The target is a GAF domain-containing protein from Mikania micrantha.

Target sequence: MNSEGIENIINEFIYEKGSALFQCWQYKLDQGNPSLTVEGQPFRFYKKCKGLERYRTNCLTNDESQQYLLDGLPAEERIAYQRTSSDPNQAMGLLVVPVYKGTRLVGFIELTTHKPKKDYDDEFLRLSSLLKREGFATKGLTV

Starting nanobody, numbered sequentially along its chain: DVQLQASGGGSVQAGGSLRLSCVASQNISDLNALGWYRQVPGSQRERVALIFEGRTRYAGSVEGRFTISRDNAKNSIYLQMNNLKPEDSAVYYCRALSFGDYWGQGTQVTVSS

Modelled complex:
Amino acid sequence: MNSEGIENIINEFIYEKGSALFQCWQYKLDQGNPSLTVEGQPFRFYKKCKGLERYRTNCLTNDESQQYLLDGLPAEERIAYQRTSSDPNQAMGLLVVPVYKGTRLVGFIELTTHKPKKDYDDEFLRLSSLLKREGFATKGLTV
Amino acid sequence: DVQLQASGGGSVQAGGSLRLSCVASQNISDLNALGWYRQVPGSQRERVALIFEGRTRYAGSVEGRFTISRDNAKNSIYLQMNNLKPEDSAVYYCRALSFGDYWGQGTQVTVSS
């Protein structure tokens, strides 16, 4: 998943409604065993905050942090506070977008926002447009 | 950005000790996590030791033999390696995590039997 196309997307994608983290999960299928990692993959903070920094550090250092992606995609509107802190006042918003090259799942783009939104429709449409421009697809193979 | 300069590697016989050092260009007291990784040619980097949220963690293969530490006044991170084994031979990299992800240039450790 680390490619010029993904780096172009991360450099052009703008989030201005507060602090957010854009990070990429590389998908690997090793002899039938799926795994995901943010290690070595592009990322960007939009207005730094300690909660997002700690969340990303957990993604890099806790092998179980990928489990929600391996169990399938979350619903369209998602809150991802259960993996970032034991403090319930630090609930975060989550948009997860699967990334395909042709028919092959290559990974996921995750936008994690310090303050949850009711929906991420605008962000999803902008990400989908950028992905398509760079030769990727999202949300499966149906046209 | 944080620049990291690793040093202290070398050749040692099995059972020996080495202390690796990593000097940061900026104040390490504000960094979220500090770690040491190692890589043998043809393999992925593996985590050896980590300081995160005031706690230290070690790979099982080095626990009890290696100690990670920090000196905020010297902007330095250390790895004390005792009872070294030939399988500890690798390039060792320090890592700092904050809003950025920073790596040292590596220092070679070679343990002969």

All structures and binding effects described here are predicted by computer, not measured in a laboratory.

## Trial 1

Problem: Would the CDR2 change Phe52→Trp make the starting nanobody bind better or worse?

Solution: Neither; predicted binding is about the same. The binder has no reliable placement on the target with either ring, so there are no contacts to compare. Phe52 stays.

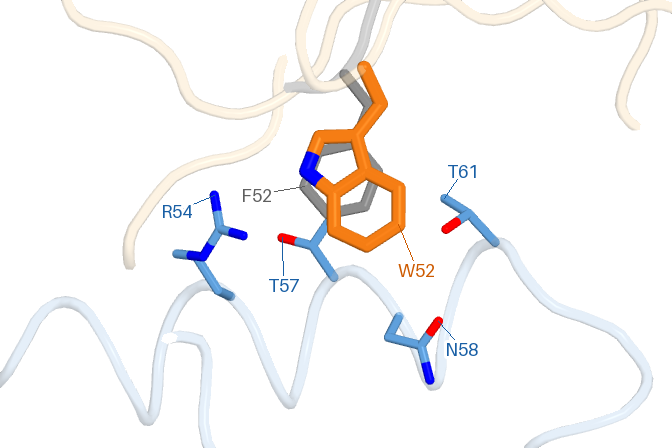
Phe52→Trp near target Arg54, Thr57, Asn58 and Thr61, with the old side chain gray, the new one orange and target residues blue. Here and below, any dashes link polar atoms that lie close in one sampled model; the text follows the consensus of the predictions, so the two can differ.

## Trial 2

Problem: Does Phe99→Arg, in CDR3, weaken binding?

Solution: No, predicted binding looks unaffected. Trading the ring for a positive charge leaves the binder's placement uncertain, and the change is dropped.

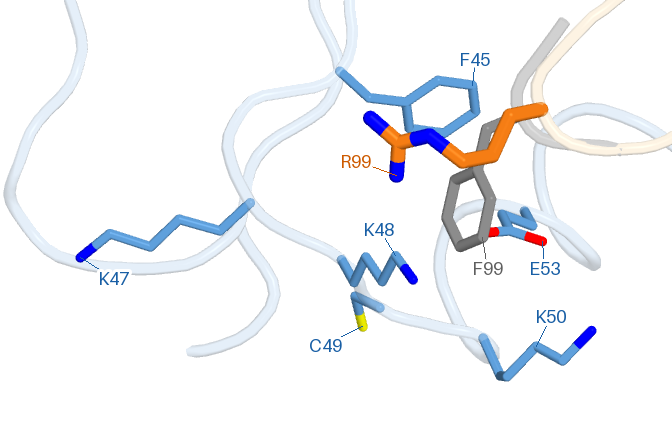
Phe99→Arg with target Phe45, Lys47 to Lys50, and Glu53.

## Trial 3

Problem: Relative to the starting design, is the CDR3 variant Arg95→Lys + Gly100→Glu a tighter or a looser binder?

Solution: Looser, by prediction. Neither version docks convincingly, so contacts cannot explain the drop. Both changes are discarded.

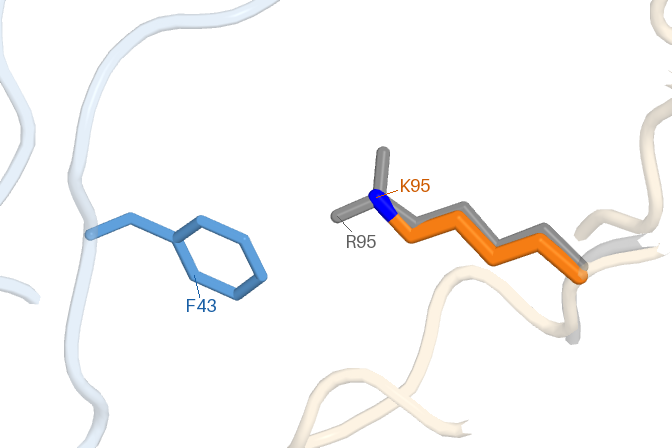
Arg95→Lys with target Phe43, the old binder laid onto the new pose.

## Trial 4

Problem: Does Asn32→Leu, in CDR1, make a better binder than the starting design?

Solution: Yes, it is predicted to be far better. The binder now takes up a definite position, with Leu32 against Glu53, Arg54 and Thr57 of a target helix. These residues are polar, but the carbon portions of their side chains probably suit leucine better than asparagine's amide. This becomes the best design so far.

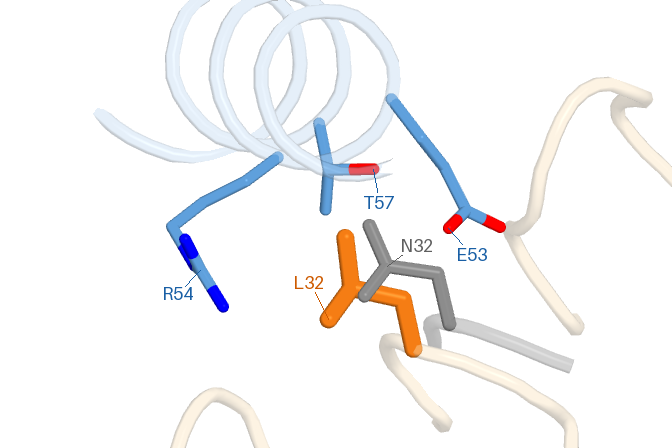
Asn32→Leu with target Glu53, Arg54 and Thr57.

## Trial 5

Problem: Would Leu32→Lys + Leu50→Phe, in CDR1 and CDR2, bind better or worse than the best design so far?

Solution: Worse, the prediction says. Lys32 keeps none of leucine's steady helix contacts, possibly because its charge is unwelcome near target Arg54. Phe50 rests on target Thr61 as Leu50 does, but binder Arg57 loses its hydrogen bond to that threonine's backbone. Either change could be responsible, and neither is kept.

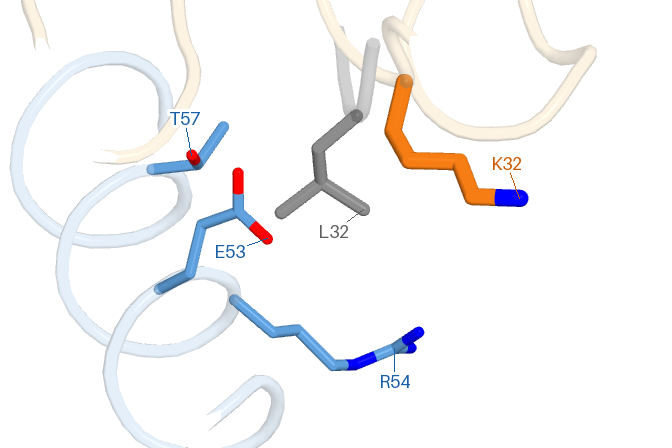
Leu32→Lys with target Glu53, Arg54 and Thr57.

## Trial 6

Problem: Does Glu53→Thr, in the binder's CDR2, weaken binding?

Solution: Yes, it is predicted to. Binder Glu53 lies against target Arg54 and forms a salt bridge with it, whereas the shorter, neutral threonine only grazes it. Losing the charge pair is the likely cost, so glutamate stays.

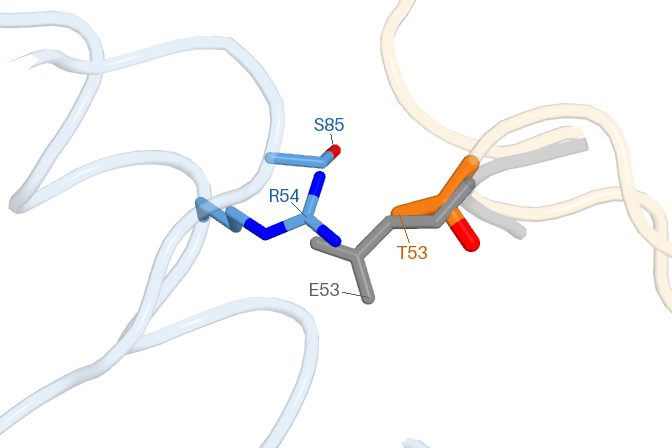
Binder Glu53→Thr with target Arg54 and Ser85.

## Trial 7

Problem: Compared with the best design so far, does the CDR2 variant Leu50→Ile + Arg57→Lys bind more tightly or more loosely?

Solution: More loosely, as modelled. Ile50 preserves the contact with target Thr61, but Lys57 lacks arginine's hydrogen bond to the Thr61 backbone and merely brushes target Asn62. Keeping a charge need not keep a hydrogen bond, though isoleucine's different branching may also matter. Both changes are dropped.

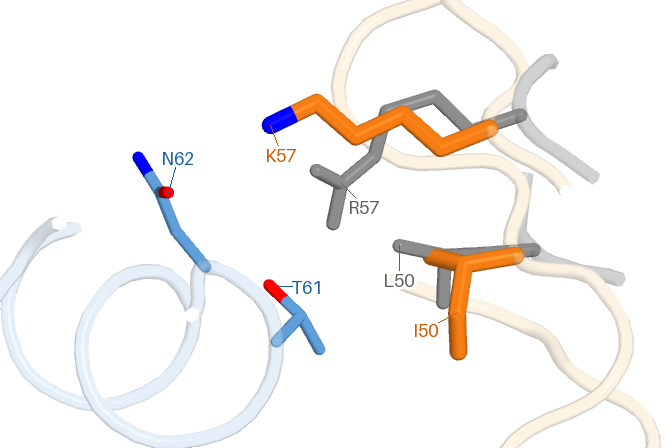
Leu50→Ile + Arg57→Lys with target Thr61 and Asn62.

## Trial 8

Problem: Is the CDR3 variant Phe99→Tyr a better binder than the best design so far?

Solution: No, they are predicted to be on par. Both rings nestle against target Phe45, Lys48, Cys49 and Glu53. Tyrosine hydrogen-bonds to the backbone of target Cys49 and Lys50, and binder Ser98 gains a bond to target Glu53, while the bond from position 99's backbone to that glutamate disappears. The new bonds may only repay that loss and the cost of displacing water. Phe99 stays.

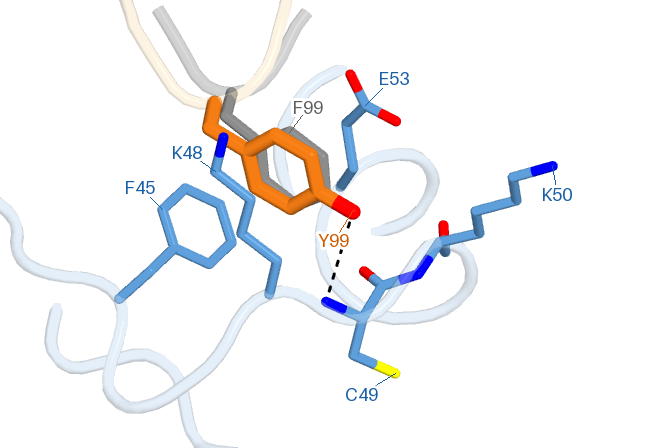
Phe99→Tyr with target Phe45, Lys48, Cys49, Lys50 and Glu53.

## Trial 9

Problem: Would the binder do better or worse with Glu53→Arg in CDR2?

Solution: Predicted binding is worse. The new arginine still lies against target Arg54, but two neighbouring positive charges replace the salt bridge. Together with the threonine result, this suggests that the position needs a negative charge. Glutamate is retained.

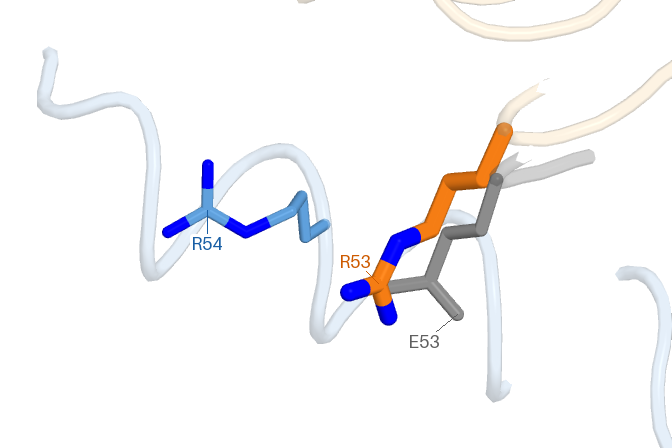
Binder Glu53→Arg with target Arg54.

## Trial 10

Problem: Does Phe99→Asn, in CDR3, weaken binding?

Solution: Yes, predicted binding falls sharply, and the binder no longer has a reliable placement. A small polar amide probably cannot cover target Phe45, Lys48, Cys49 and Glu53 as phenylalanine and tyrosine do. Phe99 stays. Arginine here may have seemed harmless in trial 2 because there was no settled interface to lose.

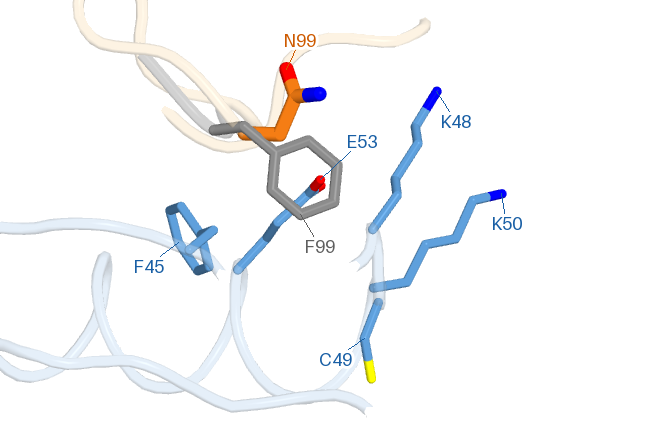
Phe99→Asn with target Phe45, Lys48, Cys49, Lys50 and Glu53.

## Trial 11

Problem: Is the CDR2 variant Arg57→Gly a tighter or a looser binder than the best design so far?

Solution: Looser, by prediction. Arginine's hydrogen bond to the backbone of target Thr61 is gone, and glycine makes no lasting contact in its place. Glycine may also make this stretch of the binder too flexible. The change is dropped.

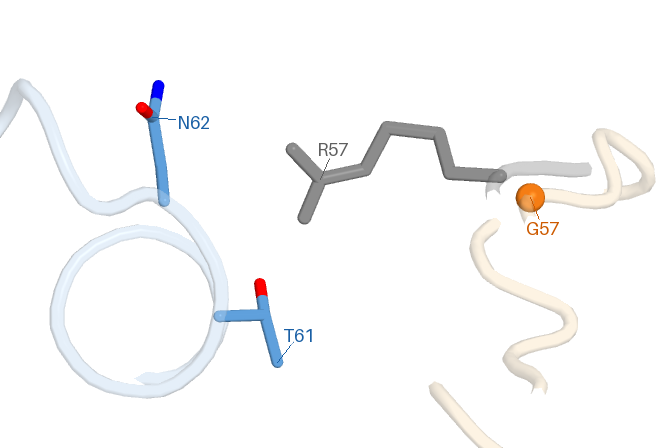
Arg57→Gly with target Thr61 and Asn62.

## Trial 12

Problem: Does Arg95→Ser, in CDR3, give a better binder than the best design so far?

Solution: No, it is predicted to be a much poorer one. Binder Arg95 forms a salt bridge with Glu39 on a target strand. Serine has neither the reach nor the charge for this, and the whole pose becomes uncertain, suggesting that the bridge is an anchor. Arg95 stays.

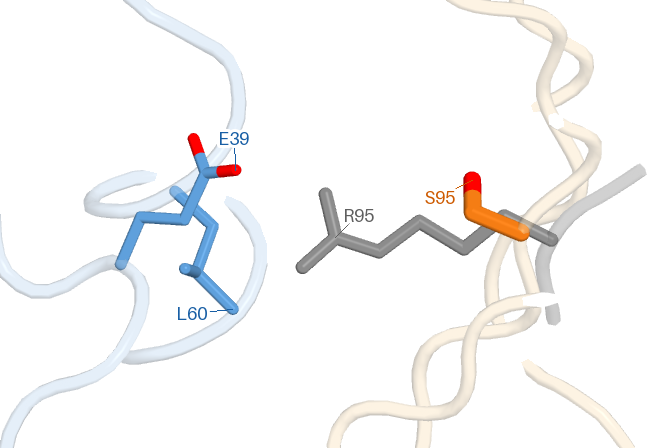
Arg95→Ser with target Glu39 and Leu60.

## Trial 13

Problem: Would the CDR3 variant Leu97→Phe bind better or worse than the best design so far?

Solution: Better, as modelled. Leucine touches target Thr57 and Leu60, and the larger ring keeps both while reaching Thr61. Binder Asp101 also gains a contact with target Phe43 and a salt bridge with target Arg56, although Phe99 loses its backbone hydrogen bond to target Glu53. Fuller coverage of the helix and the new loop contacts plausibly outweigh that loss. Phe97 is carried forward.

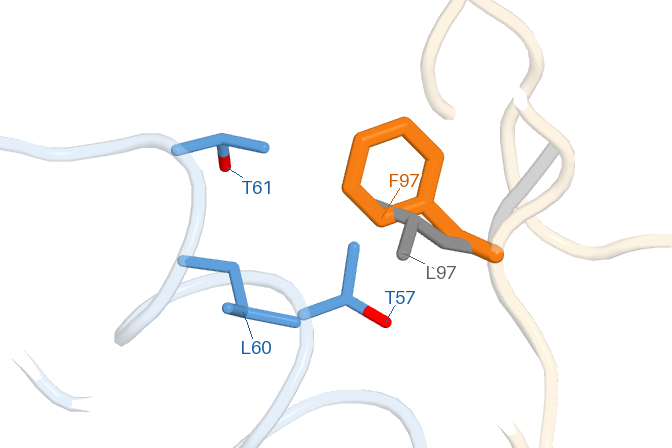
Leu97→Phe with target Thr57, Leu60 and Thr61.

## Trial 14

Problem: Does Phe52→Gln + Arg57→Ser, in CDR2, weaken binding?

Solution: No, it strengthens predicted binding. Where Phe52 leans on target Thr57, Gln52 hydrogen-bonds to target Asn58 and Thr61. Ser57 gives up arginine's bond to the Thr61 backbone and finds no steady partner. An amide may suit this polar stretch of helix well enough to offset the loss, but neither change is tested alone, so the credit belongs to the pair. Both are carried forward.

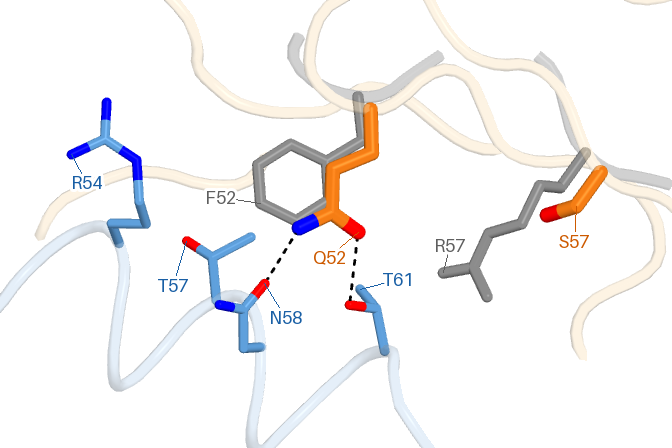
Phe52→Gln + Arg57→Ser with target Arg54, Thr57, Asn58 and Thr61.

## Trial 15

Problem: Relative to the best design so far, is the CDR3 variant Ser98→Gly tighter or looser?

Solution: Neither; computed affinity is about the same. Serine hydrogen-bonds to target Glu53, while glycine only skims that residue and target Phe45. The bond apparently adds little, perhaps because water can replace it. Ser98 stays.

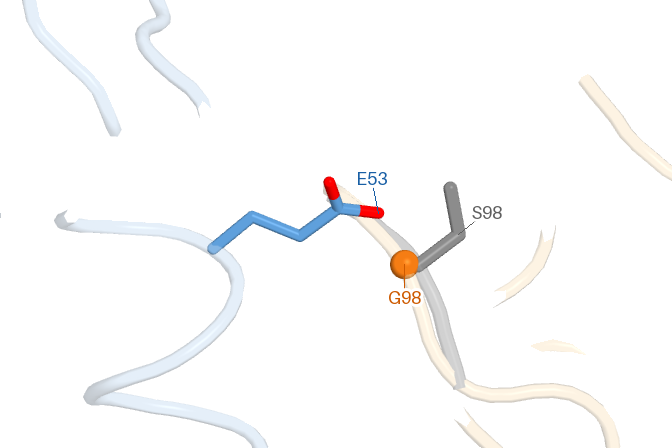
Ser98→Gly with target Glu53.

## What the target wants

The best design overall carries Asn32→Leu + Phe52→Gln + Arg57→Ser + Leu97→Phe. It has a confidently modelled interface and is predicted to bind far better than the starting nanobody.

Final sequence: DVQLQASGGGSVQAGGSLRLSCVASQNISDLLALGWYRQVPGSQRERVALIQEGRTSYAGSVEGRFTISRDNAKNSIYLQMNNLKPEDSAVYYCRAFSFGDYWGQGTQVTVSS

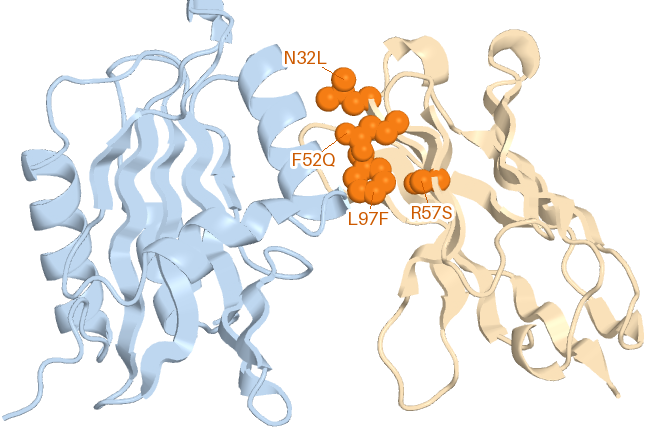
The whole final complex, with the target pale blue, the binder pale orange and the side chains that differ from the start as orange spheres.

The predictions favor a binder that covers the target helix from Glu53 to Thr61 with nonpolar side chains. Binder Leu32 sits at one end and brings the largest gain, while Phe97 and Leu50 reach the other. Beside them, binder position 99 does best with an aromatic ring, phenylalanine or tyrosine, against target Phe45, Lys48, Cys49 and Glu53.

Around this packing, they favor complementary charges: binder Arg95 with target Glu39, binder Glu53 with target Arg54, and binder Asp101 with target Arg56, though this last pair is not tested directly. Binder Gln52, introduced together with Ser57, supplies hydrogen bonds to target Asn58 and Thr61, and the nanobody's framework Arg47 bonds to the Thr61 backbone.

Above all, the predictions argue against putting a small polar residue in place of binder Arg95 or Phe99. They also disfavor threonine or a positive charge at binder position 53, and glycine in place of Arg57. Extra hydrogen bonds from binder positions 98 and 99 bring no clear predicted benefit, so the packing and charge pairs deserve attention first.